Nanobody variants against a Bacillota AAA ATPase

Target sequence: MSTTFLLENYAKRLRLPAIKRVYKEMAHDAAERQIPYEEFLLALLEQEVQQRDANQIASRIKHAKFPSVKTLDQYEFSAIPSLNKPKLLQLARCEYIEKAENIMFIGNSGTGKTHLSIALGKEACHHGYSVQFWTAAKICNELMEAQSQKRILQLEKQWLKTDLIILDEVGFVPLSRTGAELLFQFCAVRYEKGSMIITSNLEFADWTQIFKDEQMTSALVDRLTHRAHIFAMNGDSYRFKQSIQRS

Starting nanobody: EVQLVESGGGVVQPGGSLRLSCAASGFKISEYTLNWYRQAAGIERELIASISYYGMTIYADSVKGRFTISRDNSENTMYLQMNSLRAEDTGLYYCVKGPQGRRRRKSNPAVWGQGTLVTVSS

Computed backbone of the complex, before any changes:
Amino acid sequence: MSTTFLLENYAKRLRLPAIKRVYKEMAHDAAERQIPYEEFLLALLEQEVQQRDANQIASRIKHAKFPSVKTLDQYEFSAIPSLNKPKLLQLARCEYIEKAENIMFIGNSGTGKTHLSIALGKEACHHGYSVQFWTAAKICNELMEAQSQKRILQLEKQWLKTDLIILDEVGFVPLSRTGAELLFQFCAVRYEKGSMIITSNLEFADWTQIFKDEQMTSALVDRLTHRAHIFAMNGDSYRFKQSIQRS
Amino acid sequence: EVQLVESGGGVVQPGGSLRLSCAASGFKISEYTLNWYRQAAGIERELIASISYYGMTIYADSVKGRFTISRDNSENTMYLQMNSLRAEDTGLYYCVKGPQGRRRRKSNPAVWGQGTLVTVSS
């Protein structure tokens, strides 16, 4: 039996794919540099640890159920010149998640609200945070199904344990009264305990069209915006500037 | 606070060269393995080069022979020399202190910078 055969067989059996891939090249380099044996072993093990870290990132992205692959560099910032790009890039460092702060993208359809929410969610996965992506339509359907199956508390526990919840397309379809009440309860559980990214095509004043109860809507908006970073996502920089000046 | 700041990106023609820099603060680069990652549009982030604390280097097949990772401990700075650039090398380039990604929500999350953009076009 050759040393190579046994080495690769053991690497496979011990599930060390990074070491199996790189050990020959690293052994050659170590010999040229006259690296101490312990330092060579450490460098090999670090390759495996890096591979496992990358696998955990990939797993977080997979479990988040993002609808597409979107990155911040793909976003055309020139489409909304008044968008505070430095602030958005600072949020990509994910410090808001540690503070249980929210991010809200409010404005016209087609301005890239979903793109930015996906890009920030994937960045959170890279930073070690668990993420879930939901559209308002999907969560409404899931809430109704979970209620009929008596799984509401199970779903609520899942939401509470997740570091970042993305709630996309709030206001695209109206919710049933029961769905609105359950969604309010889910968002309230996260208040000051977990972060959300929320996208909506409706100004906050129009959210009663979604939730159909003025007191509940007001309470929800107040809680979501209390510790929030709010971005106006309108395609008209003049309208955007006037909106900021009045707030 | 541990920070790694990338610079040196820009627009270059195919076949050209660029040198990226990664300035570190809050730690000594001589004590850690350092990595370069690349993120092309529509593709997940990939590890392309690694340098161990004693200078051992590993490259992804896609860049081997064209890219060279190095460091200057006295300047606390890592470099990526990119030669014979191709259109598929276009993307955001990140430097990171490795290993990372093992932590969850606790007080030790992984840290990524904003990256430096490399565009290879005629």
């Amino acid at each position: 039996m050759s040393t190579t055969f046994l080495l690769e067989n053991y690497a496979k059996r011990l599930r060390l794919p990074a070491i199996k891939r790189v050990y020959k090249e690293m052994a050659h380099d170590a010999a040229e540099r006259q690296i101490p044996y312990e330092e060579f072993l450490l460098a090999l093990l670090e390759q495996e640890v890096q591979q496992r870290d990358a696998n955990q990132i990939a797993s977080r992205i997979k479990h988040a159920k993002f609808p597409s692959v979107k990155t911040l560099d793909q976003y055309e910032f020139s489409a909304i010149p008044s968008l505070n790009k430095p602030k958005l890039l600072q949020l990509a460092r994910c410090e808001y998640i540690e503070k249980a702060e929210n991010i809200m993208f409010i404005g016209n359809s087609g301005t890239g609200k979903t793109h930015l929410s996906i890009a920030l969610g994937k960045e959170a996965c890279h930073h070690g945070y668990s993420v879930q992506f939901w559209t308002a339509a999907k969560i409404c359907n899931e809430l109704m199904e979970a209620q009929s199956q008596k799984r509401i508390l199970q779903l609520e526990k899942q939401w509470l344990k997740t570091d970042l919840i993305i709630l996309d397309e709030v206001g695209f379809v109206p919710l049933s009264r029961t769905g609105a009440e359950l969604l309010f309860q889910f968002c309230a559980v996260r208040y000051e305990k977990g972060s959300m990214i929320i996208t909506s095509n409706l100004e906050f004043a129009d959210w009663t069209q979604i939730f159909k109860d003025e007191q509940m809507t007001s309470a929800l908006v107040d809680r979501l915006t209390h510790r929030a970073h709010i971005f106006a996502m309108n395609g008209d920089s003049y309208r955007f500037k006037q909106s900021i000046q009045r707030s | 606070e541990v920070q790694l700041v990338e610079s040196g990106g820009g627009v270059v023609q195919p076949g050209g060269s660029l040198r990226l820099s990664c300035a570190a603060s809050g730690f000594k680069i001589s004590e850690y393995t350092l990595n370069w990652y690349r993120q092309a549009a529509g593709i997940e982030r990939e590890l392309i080069a690694s340098i161990s604390y004693y200078g051992m280097t590993i490259y992804a097949d896609s860049v081997k022979g064209r890219f060279t990772i190095s460091r200057d401990n006295s300047e606390n700075t890592m470099y990526l020399q990119m030669n014979s650039l191709r259109a598929e090398d276009t993307g955001l380039y990140y430097c990171v202190k490795g290993p990372q990604g093992r932590r969850r929500r606790k007080s030790n999350p992984a840290v990524w910078g904003q990256g430096t953009l490399v565009t290879v076009s005629s």

The site on this AAA ATPase from Bacillota was mostly helical. The nanobody's CDR2 lay against the target's Met26, Arg33, Ile35 and Glu39, while CDR1 and CDR3 met the helix bearing Glu46, Gln50 and Asp53. The framework reached target Glu123, His126 and His127.

All structures and outcomes here were computed from models of the interface, and none was measured. Numbering runs sequentially along each chain, without an antibody scheme. Each trial changed the best nanobody so far, called the parent.

The first trial changed Tyr54 to Asn, Pro99 to Val, Gln100 to Lys and Arg102 to Ser. On the target, Tyr54 had touched Ile35 and Glu39, Pro99 had touched Val49 and Gln50, the Gln100 backbone had bonded to Asp53, and Arg102 had grazed Gln56 and Arg60. With these changes applied, binding was predicted to stay flat, and the parent was kept. The Asn54 backbone bonded to target Arg33, while the other three residues found no stable partner. Gains nearby may have offset the losses.

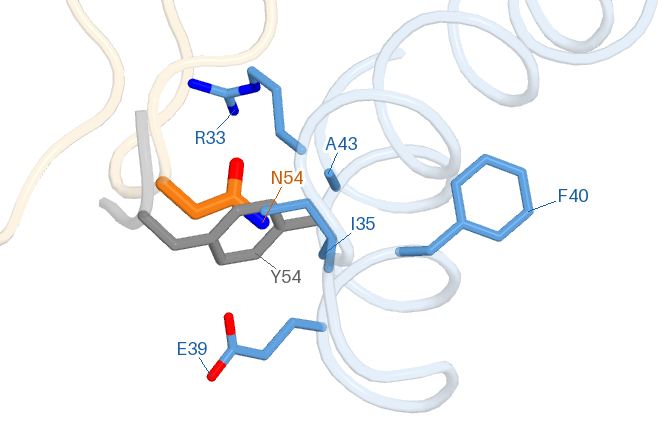
Tyr54 to Asn, with the old side chain gray, the new one orange, and target residues including Arg33, Ile35 and Glu39 blue. Each close-up shows one of several predicted models, with close polar atoms joined by dashes; the text follows the consensus of the predictions, so the two can differ.

The second trial changed Ile58 to Phe and Lys106 to Pro. Ile58 had rested against target Val22, Glu25 and Met26, and Lys106 had brushed target Glu98. The pair hurt predicted binding badly, and the nanobody could not be placed reliably. Proline may have distorted CDR3 by restricting its backbone, but neither change was tested alone.

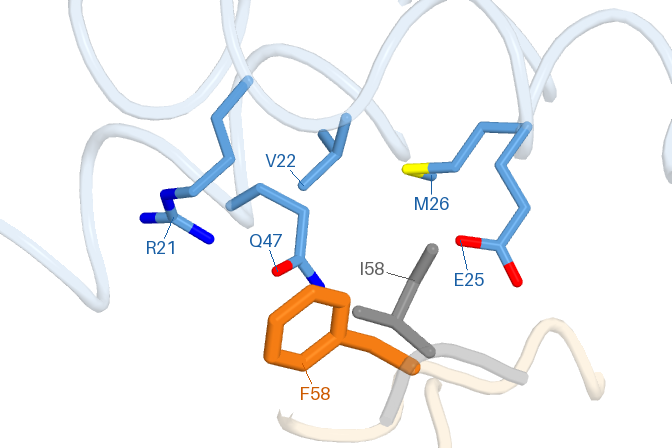
Ile58 to Phe, beside target Val22, Glu25, Met26 and Gln47.

The third trial changed Met56, which had lain against target Met26, Asp29 and Ala30, to Phe. By prediction this probably improved binding, and the variant became the parent. Phe56 met target Glu25, Met26 and Asp29, and framework Glu44 gained contact with target Ile61 and Val69. A rigid ring likely covered this stretch of helix better than a flexible methionine.

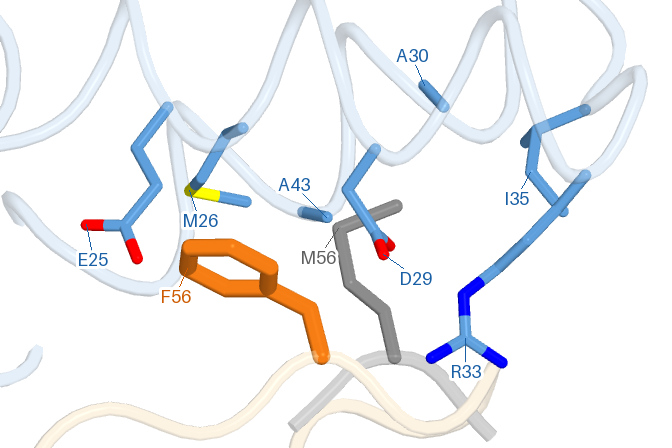
Met56 to Phe, beside target Glu25, Met26, Asp29 and Ala30.

The fourth trial changed Tyr54 to Trp, Phe56 to Lys, Arg102 to Gln and Arg103 to Leu. Tyr54 had touched target Arg33, Ile35 and Ala43, next to the Met26 patch under Phe56. Arg102 had grazed target Gln56, and Arg103 had contacted target Gly128 and Tyr129 and formed a salt bridge with Asp163. Modelled binding dropped sharply, leaving no dependable pose. A charge on the largely nonpolar patch was one plausible cause among several.

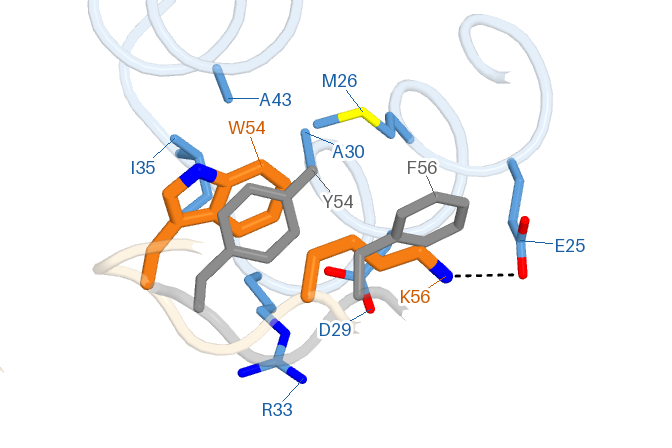
Tyr54 to Trp and Phe56 to Lys, near target Met26, Arg33 and Ile35.

The fifth trial changed Tyr54 to Phe, Phe56 to Thr, Gly98 to His and Arg103 to Leu. Gly98 had only skimmed target Gln50, and the others had made the contacts just described. Set against the parent, the variant was inferior in predicted binding. The nanobody shifted, with Thr56 touching target Met26 and bonding to Arg33, and His98 meeting target Gln50. Leu103 lay against target Asp53. Thinner cover at position 56 and the lost salt bridge may both have counted.

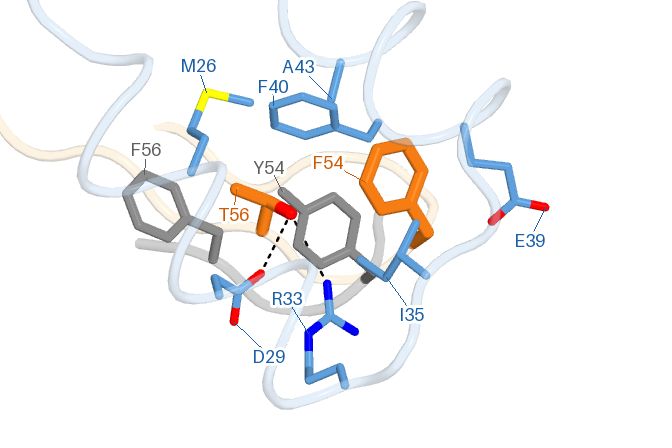
Tyr54 to Phe and Phe56 to Thr, near target Met26, Arg33 and Glu39.

The sixth trial changed Thr33 to Val, Phe56 to Leu, Pro99 to Ile and Ala110 to Arg. On the target, Thr33 had hydrogen-bonded to Glu46, Phe56 had covered Met26, Pro99 had touched Glu46, Val49 and Gln50, and Ala110 had touched His127. With these applied, binding was expected to go down. In a shifted pose, Leu56 still reached target Met26 and Arg110 formed a salt bridge with target Asp53. That apparently did not repay the combined loss of the threonine hydroxyl, the aromatic ring and the proline's close fit.

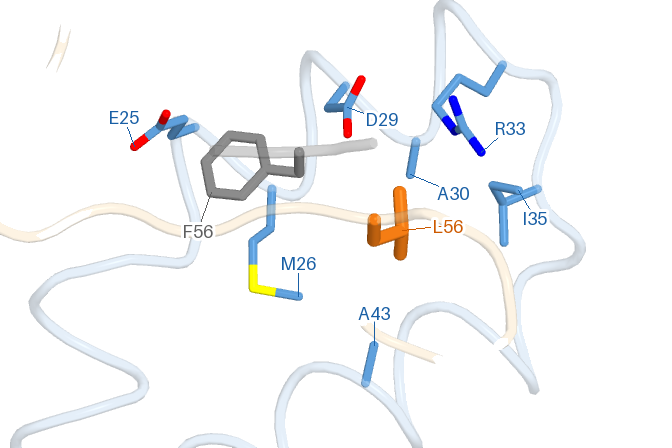
Phe56 to Leu, beside target Met26, Asp29 and Ala30.

The seventh trial changed Thr33 to Leu, Ser50 to Thr, Phe56 to Asn and Arg103 to Gln. Ser50 had lightly touched target Gln47 and Gln50, while the others had engaged target Glu46, Met26 and Asp163, respectively. The set hurt predicted binding. The pose moved, and Asn56 left the patch for target Ala43 and Glu46. Thr50 met target Gln50, but Leu33 and Gln103 held little, so the cost may have been spread over several positions.

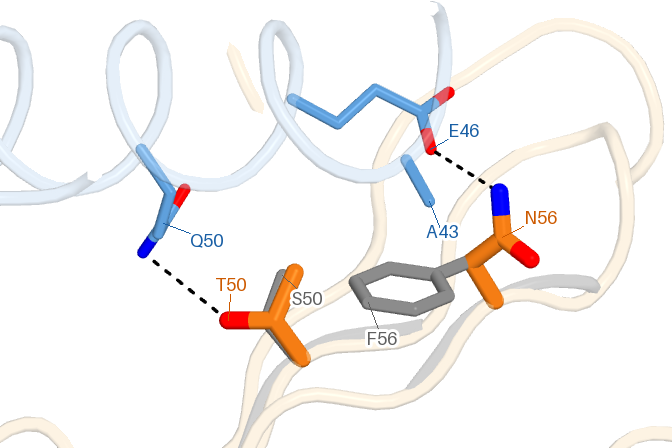
Phe56 to Asn and Ser50 to Thr near target Ala43, Glu46 and Gln50, with the old binder laid onto the new pose.

The eighth trial changed Thr33 to Tyr, Tyr53 to Leu, Tyr54 to Leu and Ile58 to Phe. Tyr53 had bonded to the backbone of target Glu39 and touched Leu42 and Ala43. Ile58 had touched target Val22 and Gln47, and Thr33 and Tyr54 had sat as before. By prediction, the changes probably impaired binding. The nanobody shifted, with Tyr33 against target Glu46 and Gln50 and Leu53 scarcely engaged. Losing the hydrogen bonds from positions 33 and 53 may have suited this acidic surface poorly.

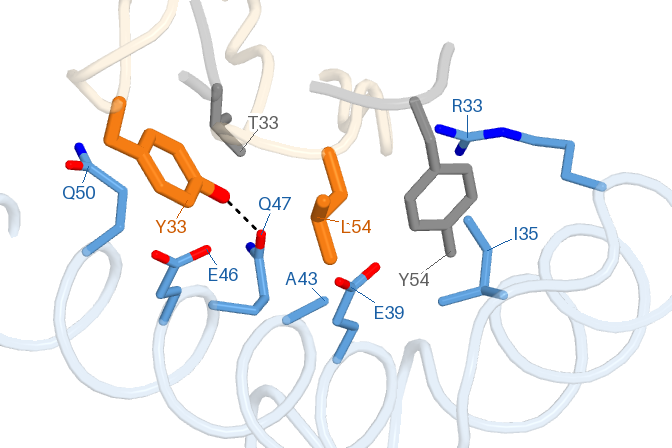
Tyr54 to Leu and Thr33 to Tyr, near target Arg33, Glu39, Glu46 and Gln50.

The ninth trial changed Thr33 to Glu, Asn35 to Tyr, and both Tyr53 and Tyr54 to Leu. Thr33 and Asn35 had hydrogen-bonded to target Glu46 and Gln50, and both tyrosines had touched target Ala43. Binding fell steeply in the model, and no trustworthy pose emerged. Glu33 may have repelled target Glu46, or Tyr35 may have crowded target Gln50.

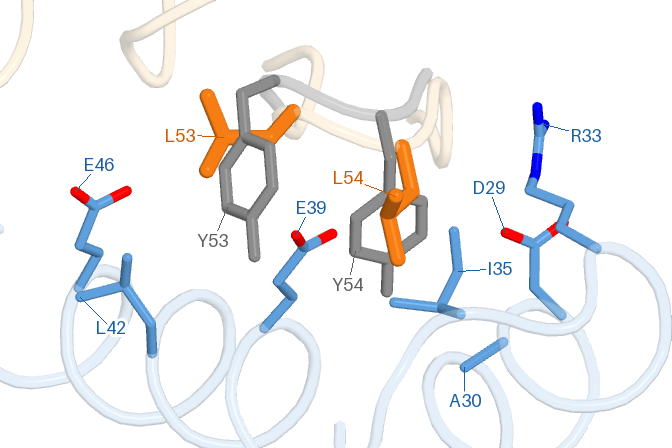
Tyr54 to Leu and Tyr53 to Leu near target Arg33, Glu39 and Leu42, with the variant laid onto the parent's pose.

The tenth trial changed Tyr53 to Ser, Gly55 to Asp, Ile58 to Phe and Gln100 to Ile. Tyr53 and Ile58 had sat as in the eighth trial, and the Gly55 and Gln100 backbones had bonded to target Arg33 and Asp53. Compared with the parent, the variant was superior in predicted binding and replaced it. Ser53 bonded to target Glu46 through both backbone and side chain, as Thr33 gave up its own bond there. Ile100 kept the bond to target Asp53 and added packing. Asp55 and Phe58 made only glancing contact, so Ser53 and Ile100 seemed the likelier contributors, though neither was isolated.

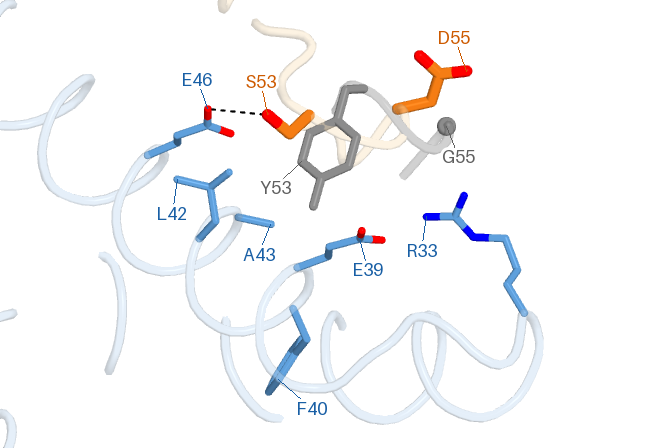
Tyr53 to Ser and Gly55 to Asp, near target Arg33, Glu39 and Glu46.

The eleventh trial changed Ser52 and Tyr54 to Gly. Ser52 had rested on target Glu46, and Tyr54 had touched target Ile35 and bonded to Arg33 and Glu39. With both applied, binding was predicted to go up, and this became the parent. The Gly54 backbone bonded to target Arg33 and Glu39, Ser53 reached target Leu42, and the Thr57 backbone bonded to target Gln47. Small, flexible glycines probably let CDR2 settle closer.

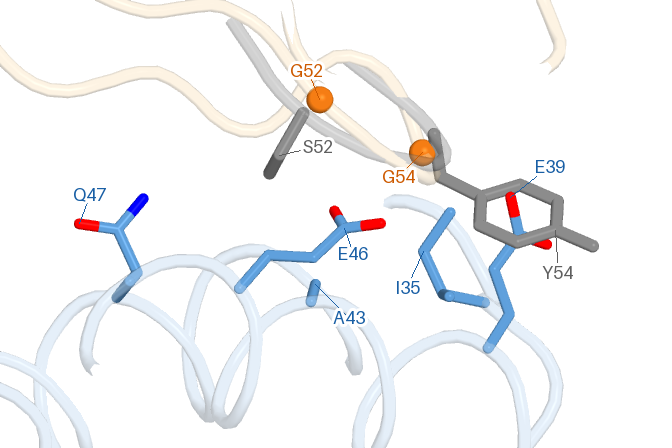
Tyr54 to Gly and Ser52 to Gly, near target Ile35, Glu39 and Glu46.

The twelfth trial changed Gly54 to Leu and Ile100 to Glu. Gly54 had bonded to target Arg33 and Glu39, and Ile100 had held target Asp53. The pair hurt modelled binding. Leu54 touched target Ile35 and Glu39 but lost the bond to Glu39. Glu100 had no lasting partner, and Gly101 and Arg103 lost backbone bonds to target Asp53 and Gly128. Repulsion from Asp53 may have loosened CDR3.

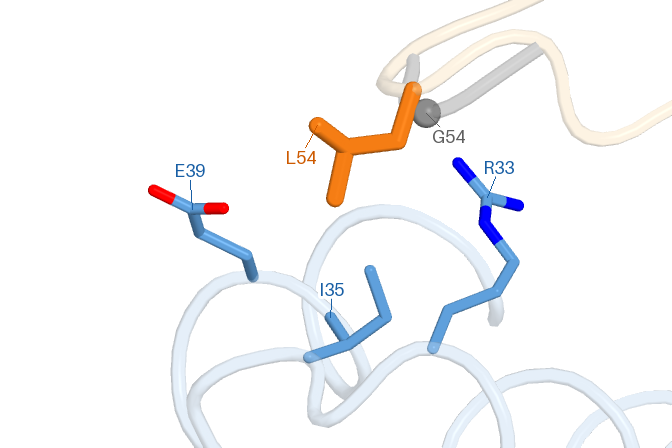
Gly54 to Leu, beside target Arg33, Ile35 and Glu39.

The thirteenth trial changed Phe56 to Ser. In this parent the ring had nestled among target Met26, Asp29, Ala30, Ile35 and Ala43. The change was predicted to impair binding severely. Ser56 only skirted that pocket, and framework Tyr37, Glu44 and Leu47 lost contact with target Ile57, Ile61 and Ala54. The ring thus appeared to steady the wider interface.

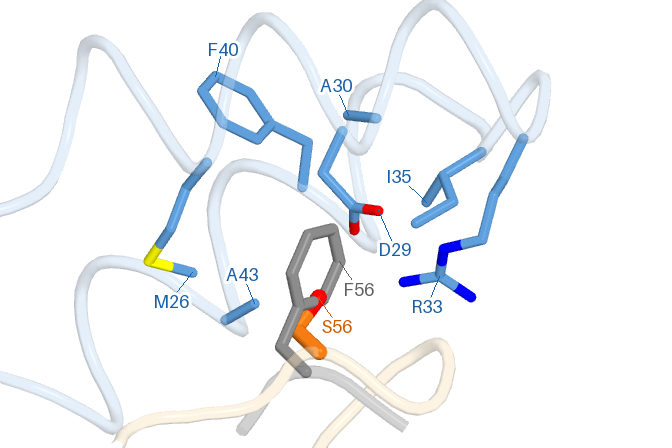
Phe56 to Ser, among target Met26, Ala30, Ile35 and Ala43.

The fourteenth trial changed Gly52, which had grazed target Glu46, to Asn, and the pocket-filling Phe56 to Ile. Modelled binding dropped a long way. Asn52 bonded to target Glu46, but Ile56 reached only target Ile35 and Ala43, and framework contacts again fell away. A shorter, branched side chain likely could not span the pocket, although Asn52 may have shared the blame.

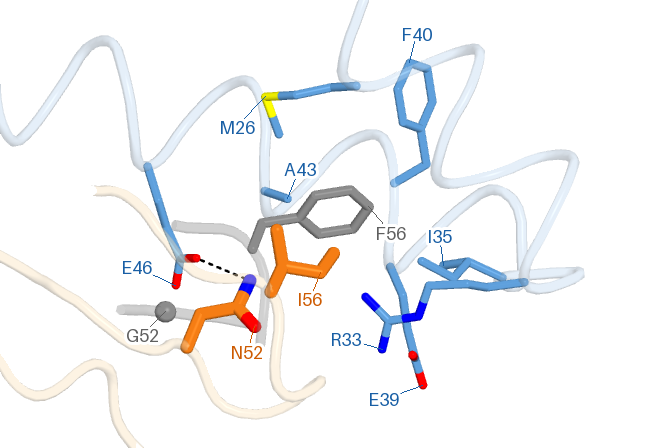
Phe56 to Ile and Gly52 to Asn, near target Met26, Ile35, Ala43 and Glu46.

The best design came from the eleventh trial and carried Gly52, Ser53, Gly54, Asp55, Phe56, Phe58 and Ile100. Its predicted binding was far better than the start's, and its interface was modelled with confidence.

Best design: EVQLVESGGGVVQPGGSLRLSCAASGFKISEYTLNWYRQAAGIERELIASIGSGDFTFYADSVKGRFTISRDNSENTMYLQMNSLRAEDTGLYYCVKGPIGRRRRKSNPAVWGQGTLVTVSS

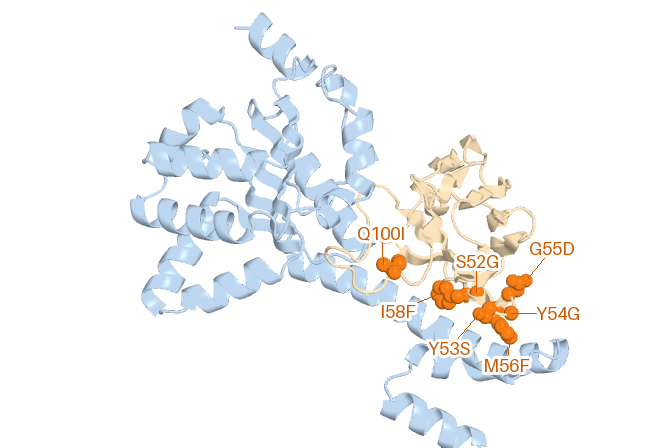
The whole final complex, with the target pale blue, the binder pale orange and side chains that differ from the start as orange spheres.

The predictions most clearly favored Phe at binder position 56, spanning the pocket from target Met26 to Ala43. Every variant that replaced it fared worse. On the evidence of grouped changes, they also favored glycines at 52 and 54, a small hydrogen-bond donor at 53 facing target Glu46, and a nonpolar residue at 100 against target Asp53. Supporting contacts ran from binder Asn35 to target Gln50, Arg45 to Glu123, Arg103 to Gly128 and Tyr129, and Trp112 to His126 and His127, though none was tested alone. The predictions weighed against small, polar or branched residues at 56 and, less certainly, against acids at 33 or 100, a bulky ring at 35 and proline at 106.